How does an antibody grip a surface where aromatic and other hydrophobic side chains lie among charged ones? It has to cover the oily parts closely while leaving polar groups with either a partner or access to water. That is the problem posed by this site, which spans helices, strands and loops of a DUF4288 domain-containing protein from Bacillales.

Target sequence: MRWEEVREQFPNEWIVCEALKSRSEEGYWLVDEVAVIDRFDDSAVAMKRYYELHREQPYREYGFFHTSREKLELREKWAGVRGPR

Starting antibody Fv, with heavy and light variable domains: VH: QVELVQSGAEVKKPGESLKISCKGSGYSITDDIIGWVRQAPGKGLEWMGIIFFEGGDIRYSPSFQGQVTISADKSISTAYLQWSSLKASDTAMYYCARTPMLRGGPAFLYWGQGTLVTVSS VL: DIALTQPASVSGSPGQSITISCTGTSSDVIDYDGISWYQQHPGKAPKLMIYEVSERPSGVSNRFSGSKSGNTASLTISGLQAEDEADYYCSSLGLPEVGWVFGGGTKLTVL

In silico complex, binder last:
């Protein structure tokens, strides 16, 4: 799903997902499309679910985002801690 | 470079209120989770709580629930830690620290310089 | 009662290897695949040295390595140097209602 479609279908929720269409550009990770894995109204539950997925498959591009975020544009200056692979 | 800049050292009396700040520079901190960590003089690190700027969620350690207030102002990339009534036992170094949302394991990669709070009569 | 237990102190001579242990109470509450290690010099903020048991952030020397076995994580420092003298903390994220847990800290002395 495109992120804008996710926001329309699941307003005001935490989305645990995998990036399906993404790119790195000028220090940003830009995510256009995701596969929705789970949905939560609680950030801590979403965060825990994300870390479970990441632990099992650390090289997959998992994320958790709140649908209040208009675009998935994440700063890669955090390269000392693993981001998407 | 990303920096977390904390407000300056504070000397307070018991019963006074206090609000200390943690400002992100280099980019918006709204992309991350900001945690607060206490270190009493000569003691270890204690996690106090976190704030998720997205969705506005705040989580406290059970030990600090009801003892402090965590808040933020997204427009100025700033997180806050606040006491309504300080105690002498609140004397400690207070750090803010960042864990990148969605980009790795649960680790605090960047730390502020710390804010020393001294509460004495 | 959720804790990460570290020895209070360890010591070594320059050039030696030392290991700092971090032992938890239960794998059901603490994520031992998510253990991180922090170095703290006196008067300074902690610095992330190891995350996800064994991964090093950019700029951290390969003299620092991490491992785990069961409920015990280990930080190993090889080729010990004077600047390695510091306090070391392990940490992990527990269940949502627990949050982050820090070990009690280990003072490393380089003799």
């Amino acid at each position: 799903m495109r992120w804008e479609e996710v926001r329309e279908q699941f307003p005001n929720e935490w989305i645990v997902c995998e990036a399906l269409k993404s790119r790195s550009e000028e220090g940003y990770w830009l995510v256009d499309e995701v596969a929705v894995i789970d949905r939560f109204d609680d950030s801590a539950v979403a965060m825990k679910r994300y870390y479970e997925l990441h632990r099992e498959q650390p090289y997959r591009e998992y994320g958790f985002f709140h649908t209040s975020r208009e675009k998935l544009e994440l700063r890669e200056k955090w390269a000392g801690v693993r981001g998407p692979r | 470079q990303v920096e977390l800049v904390q407000s300056g050292a504070e000397v307070k009396k018991p019963g006074e209120s206090l609000k200390i700040s943690c400002k992100g520079s280099g980019y918006s901190i709204t992309d991350d989770i900001i945690g607060w960590v206490r270190q009493a003089p000569g003691k270890g690190l204690e996690w106090m709580g976190i704030i998720f700027f997205e969705g506005g969620d705040i989580r406290y350690s059970p030990s600090f629930q009801g003892q402090v207030t965590i808040s933020a102002d997204k427009s100025i990339s700033t997180a806050y830690l606040q006491w309504s009534s300080l105690k002498a036992s609140d004397t400690a170094m207070y750090y803010c620290a960042r864990t990148p949302m969605l980009r790795g394991g649960p680790a605090f990669l960047y730390w502020g310089q710390g804010t020393l709070v001294t509460v004495s009569s | 009662d959720i804790a990460l237990t570290q020895p209070a102190s360890v010591s070594g001579s320059p050039g030696q290897s030392i290991t700092i242990s971090c032992t938890g109470t239960s794998s059901d509450v603490i994520d031992y695949d998510g253990i991180s290690w922090y170095q703290q010099h006196p008067g300074k903020a902690p610095k992330l040295m190891i995350y996800e048991v064994s991964e090093r952030p950019s700029g951290v020397s390969n003299r620092f390595s991490g491992s785990k076995s069961g409920n015990t994580a280990s930080l190993t420092i090889s080729g010990l140097q004077a600047e390695d003298e510091a306090d070391y903390y392990c940490s992990s994220l527990g269940l949502p209602e627990v949050g982050w847990v820090f070990g009690g800290g280990t003072k490393l002395t380089v003799l």

Every structure and binding outcome here is predicted by computer, and none is measured. Residues are numbered sequentially along each chain, not by an antibody convention. Each candidate makes one replacement in the template, meaning the best design so far, and is compared with it.

What does light E55K, a charge reversal in CDR-L2, do?

Predicted binding is essentially unchanged. The glutamate has no stable contact with the target, and the lysine only grazes target P58. Neither charge seems to find a partner, and the starting design remains the template.

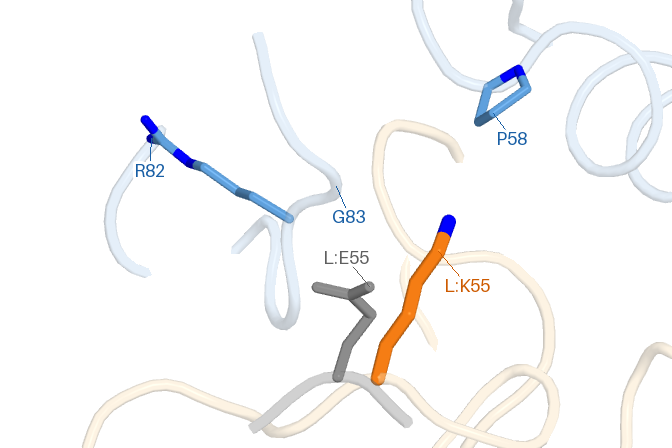
Light E55K near target P58 and R82, with the old side chain in gray, the new one in orange and target residues in blue. In every panel, a dashed line is a polar contact in that particular model; the description keeps to bonds found in a majority of the models.

How does heavy R103F fare in CDR-H3?

It ranks about the same and is not kept. The arginine lies against target W29 and R82, while the phenylalanine keeps W29 and meets target E61 and Y62. In this template, a ring can apparently stand in for the long, charged side chain.

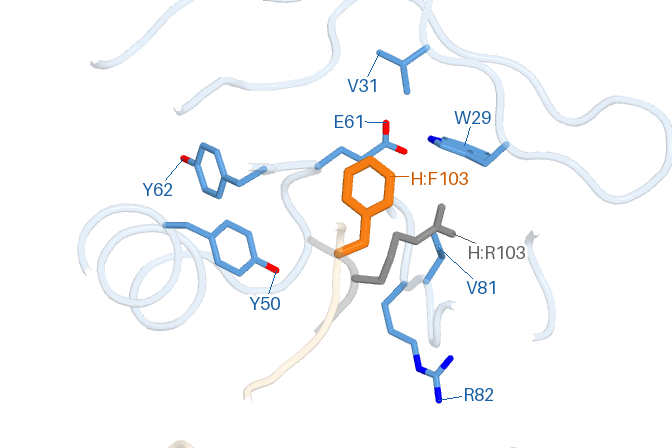
Heavy R103F among target W29, E61, Y62 and R82.

What follows from light G34Y in CDR-L1?

Predicted binding is improved. Where glycine makes no lasting contact, tyrosine rests against the helical target residues Y51, H54 and R55 and hydrogen-bonds to the backbone of Y51 and R55. A broad ring with a polar tip probably suits this surface by both covering it and pairing with it. The heavy chain also picks up contacts with target W29, F64 and L74. Light Y34 joins the template.

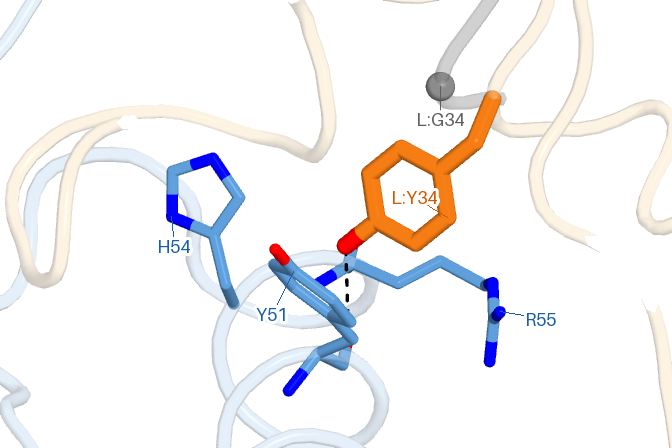
Light G34Y beside target Y51, H54 and R55.

What happens with heavy L102Y in CDR-H3?

Predicted affinity increases greatly. The leucine touches target W29, F65 and L74. Tyrosine keeps those neighbors, extends to target R75 and hydrogen-bonds to its backbone. Next door, heavy M101 gains a backbone-to-backbone hydrogen bond with target F64, and further off heavy I50 meets target M47. The likely advantage is that hydrophobic contact survives while hydrogen bonds fasten the loop to the target's strands. Heavy Y102 is carried forward.

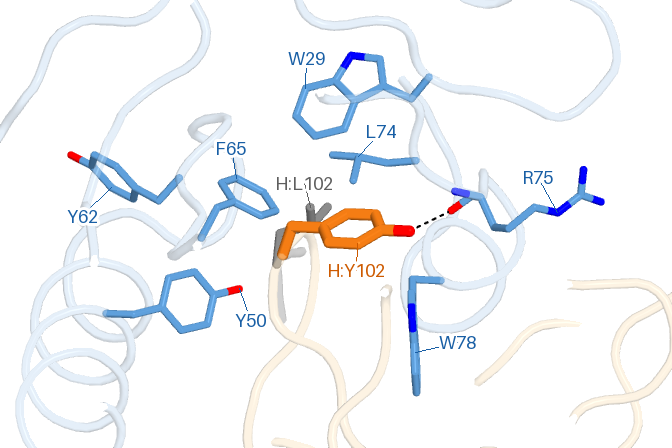
Heavy L102Y with target W29, F65, L74 and R75.

Further along that loop, what is the effect of heavy G105S?

This candidate is predicted to bind more weakly, so glycine stays. The glycine backbone hydrogen-bonds to target H54, whereas serine only brushes target Y51 and H54. Heavy G104 takes over the bond to H54 and heavy D32 gains contact with target W78, evidently without making up the loss. Even a small side chain may disturb a loop shape that glycine adopts easily.

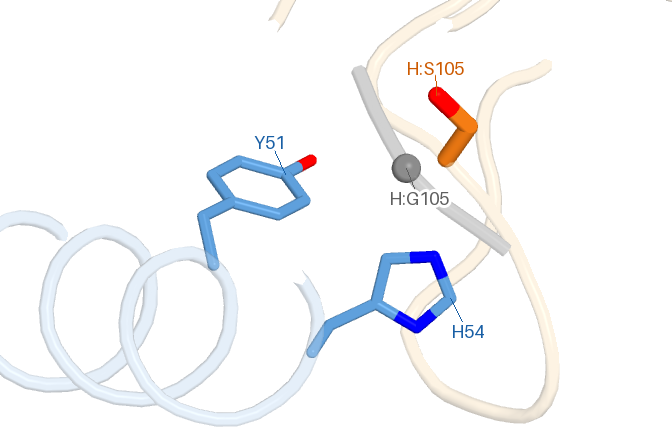
Heavy G105S next to target Y51 and H54.

Where does light R56H, in CDR-L2, rank?

It comes out about level with the template and is set aside. The arginine has no consistent target partner, and the histidine scarcely reaches target G80. Contacts appear elsewhere, including a hydrogen bond from light Y51 to the backbone of target G80, but they bring no clear predicted benefit.

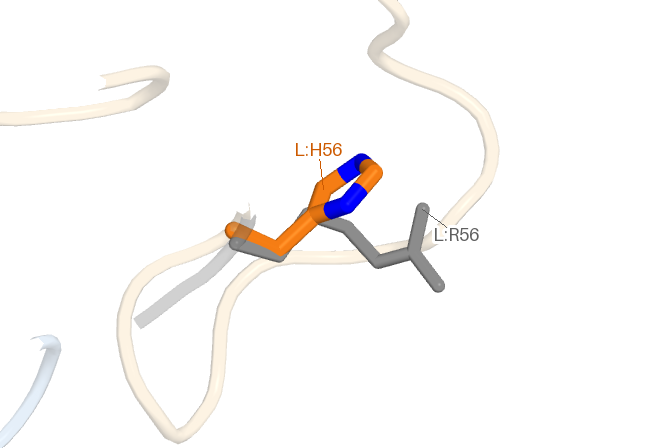
Light R56H, with no target residue close enough to be drawn.

What comes of enlarging a CDR-H2 ring with heavy F52W?

Predicted affinity holds steady, and phenylalanine is retained. Both rings sit against target W14, S43 and M47, with tryptophan exchanging target F64 for A44. Around target M47, heavy I33 gains a contact as light V98 loses one. The larger ring seems to rearrange the packing without improving it.

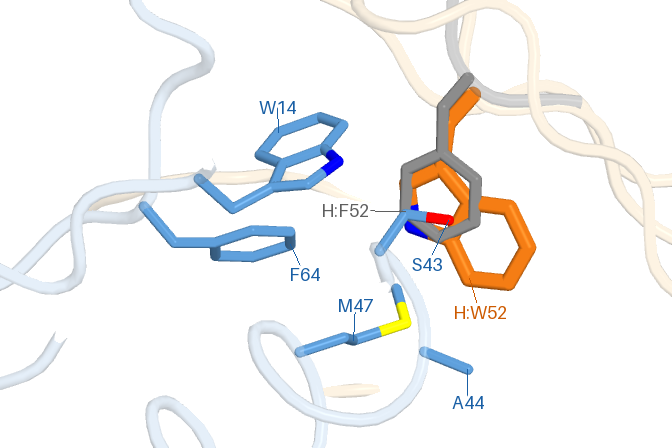
Heavy F52W with target W14, S43, A44, M47 and F64.

How does CDR-H3 respond to heavy M101F?

Predicted binding is sharply reduced, and the template keeps methionine. That residue fits against target W14 and F64 and shares a main-chain hydrogen bond with F64. Phenylalanine still touches F64 and reaches target F65 and R69, but loses both W14 and the hydrogen bond. Its rigid ring probably cannot follow the path of the flexible methionine, and so displaces the backbone.

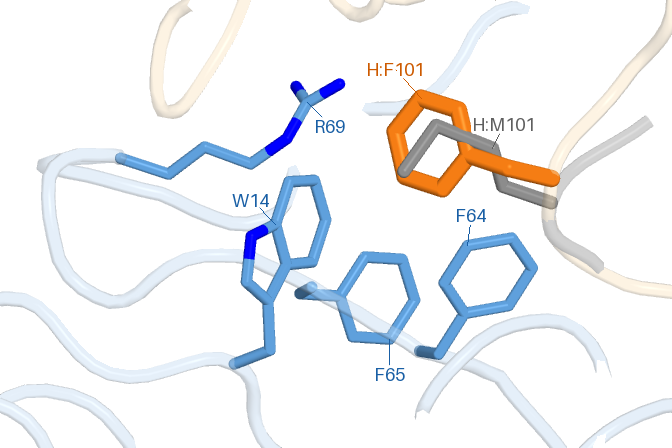
Heavy M101F among target W14, F64, F65 and R69.

And heavy R98F, at the base of CDR-H3?

The ranking hardly moves, so arginine stays. A glancing contact with target W78 gives way to a ring lying against target K77. This looks like an even trade along the same target loop.

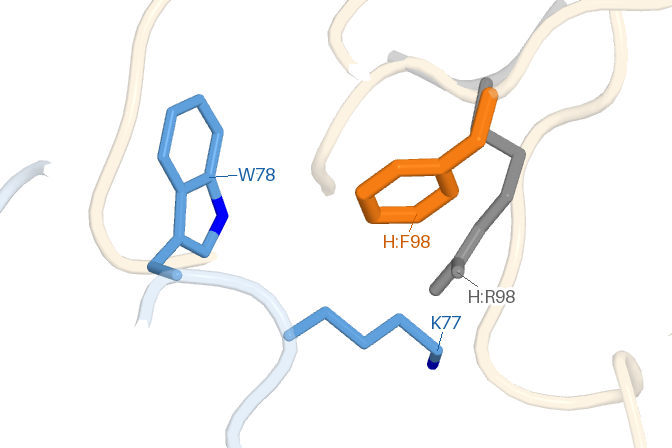
Heavy R98F near target K77 and W78.

What does heavy D31N, which removes a CDR-H1 charge, change?

It leaves predicted binding much as it is and is not adopted. Aspartate forms a salt bridge with target R69. Asparagine stays against that arginine, hydrogen-bonding through both side chain and backbone, which suggests that a neutral polar partner is enough here.

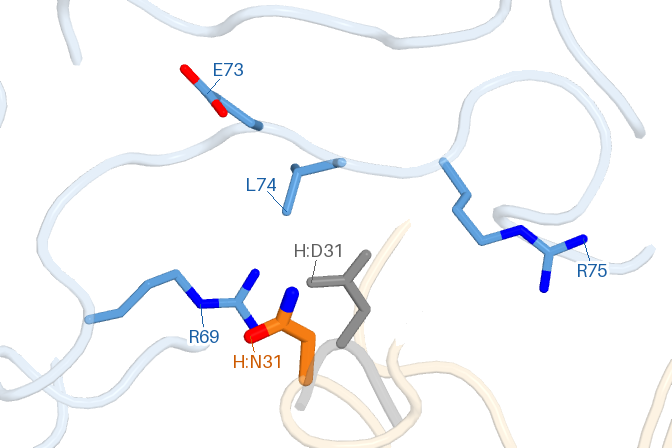
Heavy D31N with target R69, L74 and R75.

How does light P96E in CDR-L3 compare?

Its predicted affinity is similar, and proline remains. Either residue hydrogen-bonds to target K48 through its backbone, and the glutamate forms no salt bridge with that lysine. A main-chain contact may explain the tolerance, even though heavy I50 and P100 lose touch with target M47 and W78, respectively.

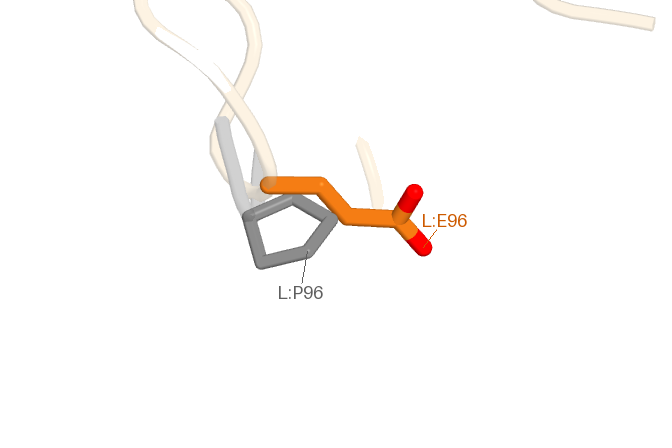
Light P96E, with no target residue near enough to show.

Back in CDR-L2, what about light R56I?

There is no appreciable change in predicted binding, and the template stands. Neither arginine nor isoleucine engages the target steadily. Together with the histidine candidate, this points to a position whose side chain contributes little to the interface.

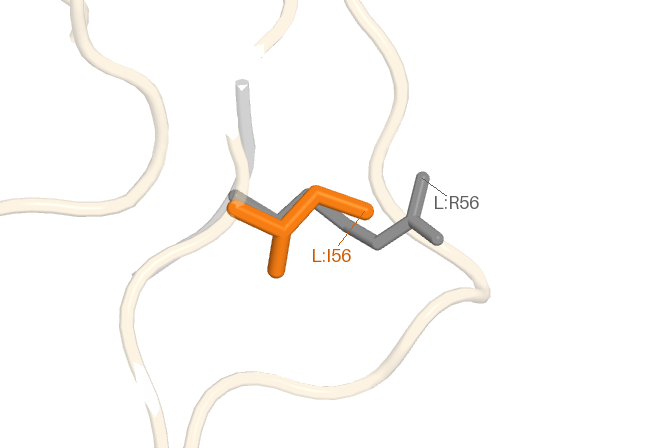
Light R56I, with no target residue within drawing range.

What is the result of light Y51V in the framework?

The candidate ranks alongside the template and is not taken forward. Valine preserves the tyrosine's contact with target V81, so the ring appears dispensable. Shifts elsewhere may cancel out: heavy P100 and L109 let go of target W78, while the gains include a main-chain hydrogen bond between heavy R103 and target V81.

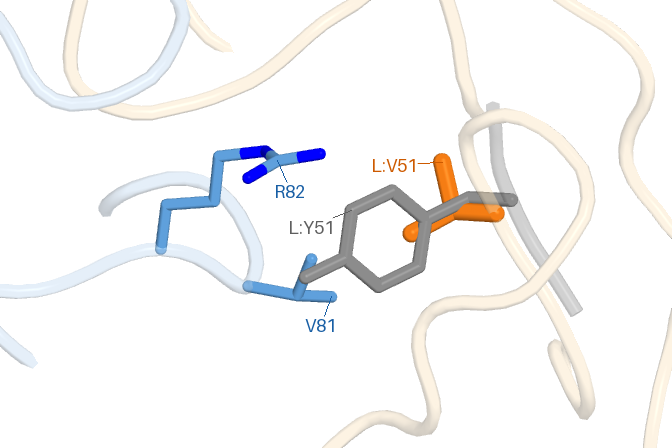
Light Y51V beside target V81 and R82.

What does heavy D32F do in CDR-H1?

Predicted binding is effectively unchanged, and aspartate stays. Although target W78 is nearby, neither residue holds a contact with the target in this comparison. Simply placing one aromatic ring near another does not ensure that they meet.

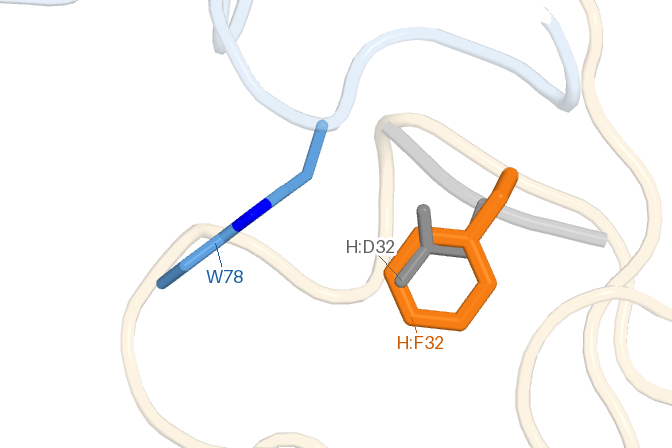
Heavy D32F near target W78.

How does heavy R103P play out in CDR-H3?

It is predicted to bind far more weakly and is dropped. In the current template, the arginine leans on target W29, forms salt bridges with target E61 and E76, and hydrogen-bonds through its backbone to target Y50. Proline exchanges all this for a contact with target R82. The bond between heavy M101 and target F64 also disappears, as does packing by heavy I33 and I50.

Since phenylalanine is tolerated here in the starting design, lost charge may not be the whole explanation. Proline restricts the backbone and lacks an amide hydrogen, so it plausibly distorts the loop.

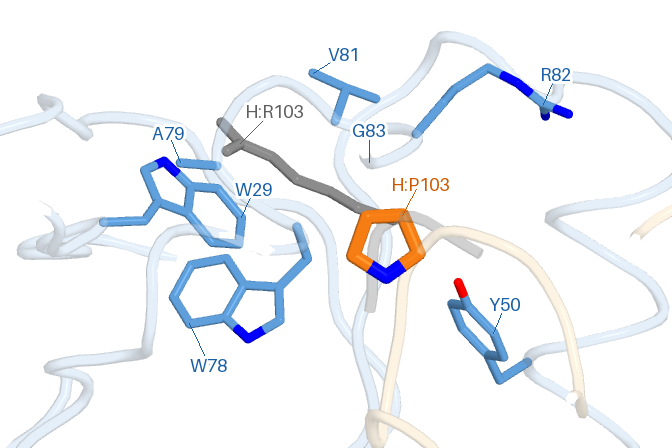
Heavy R103P with target W29, Y50 and R82.

What happens when CDR-H2 receives heavy F53P?

This candidate ranks better and becomes the template. The phenylalanine makes no persistent target contact, whereas the smaller proline settles against target W14. That new contact may account for the gain, and proline could also steady a loop shape that suits the site.

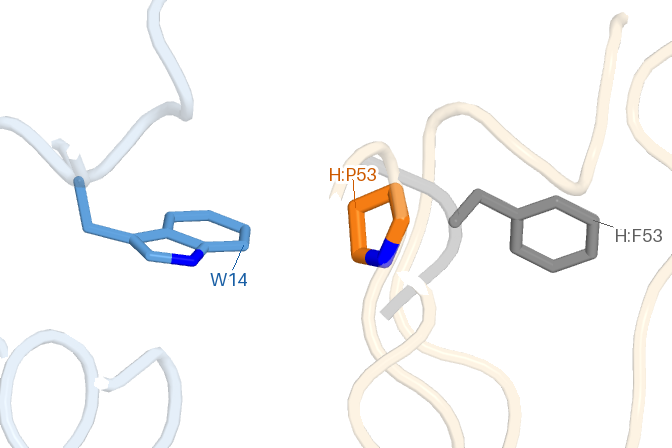
Heavy F53P beside target W14.

What is the effect of heavy M101L in CDR-H3?

Predicted affinity decreases, so methionine is kept. Leucine preserves the contact and main-chain hydrogen bond with target F64 and adds target F65, but no longer reaches target W14. A new contact between light E55 and target R82 does not compensate. Leucine and phenylalanine both lose W14, which suggests that this contact matters, and the surviving hydrogen bond may be why leucine costs less.

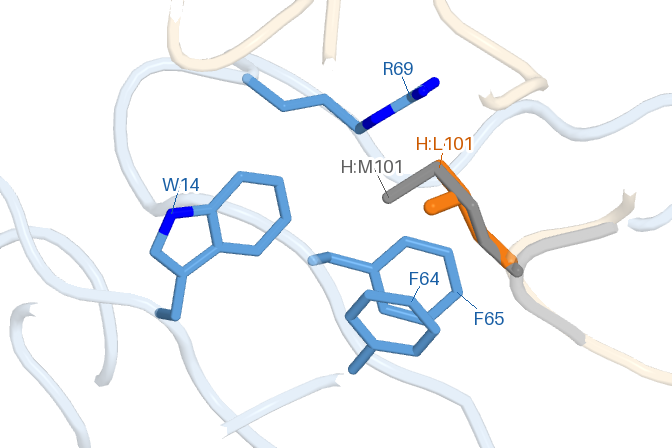
Heavy M101L among target W14, F64, F65 and R69.

Which design ranks best overall?

It is the one combining light G34Y, heavy L102Y and heavy F53P. It ranks far better than the starting design, and its interface is predicted with confidence.

Its sequence is: VH: QVELVQSGAEVKKPGESLKISCKGSGYSITDDIIGWVRQAPGKGLEWMGIIFPEGGDIRYSPSFQGQVTISADKSISTAYLQWSSLKASDTAMYYCARTPMYRGGPAFLYWGQGTLVTVSS VL: DIALTQPASVSGSPGQSITISCTGTSSDVIDYDYISWYQQHPGKAPKLMIYEVSERPSGVSNRFSGSKSGNTASLTISGLQAEDEADYYCSSLGLPEVGWVFGGGTKLTVL

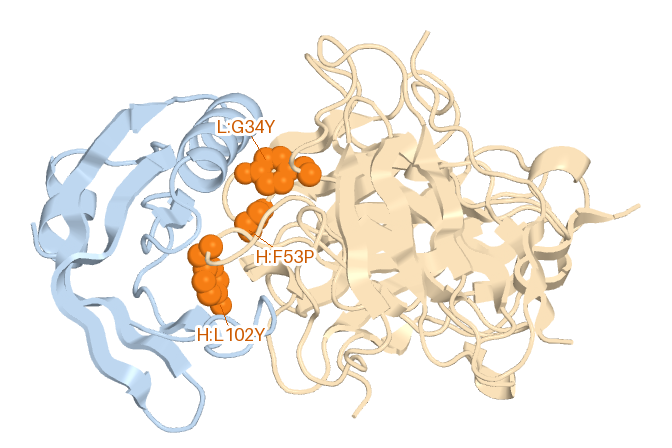
The whole final complex, with the target in pale blue, the binder in pale orange and the side chains that differ from the start as orange spheres.

What, then, does this target want from a binder?

The predictions favor a CDR-H3 that joins hydrophobic fit to backbone hydrogen bonding. Tyrosine at heavy 102 covers target W29, F65, L74 and W78 while bonding to the backbone of target R75. Flexible methionine at heavy 101 spans target W14 and F64. Heavy 103 accepts arginine or, at least in the starting design, phenylalanine, and heavy 105 does better as glycine than as serine.

Around this loop, the predictions favor tyrosine at light 34 against target Y51, H54 and R55, and proline at heavy 53 against target W14, with either phenylalanine or tryptophan at heavy 52. Modelled salt bridges link light D31 and D33 to target R55, heavy E54 to target R69, and heavy R59 to target D42, though no candidate tests their worth.

The replacements to avoid, by these predictions, are phenylalanine or leucine at heavy 101, proline at heavy 103 and serine at heavy 105. Little is to be expected from changing charge or bulk where the new side chain still hardly reaches the target, as at light 55, light 56 and heavy 32.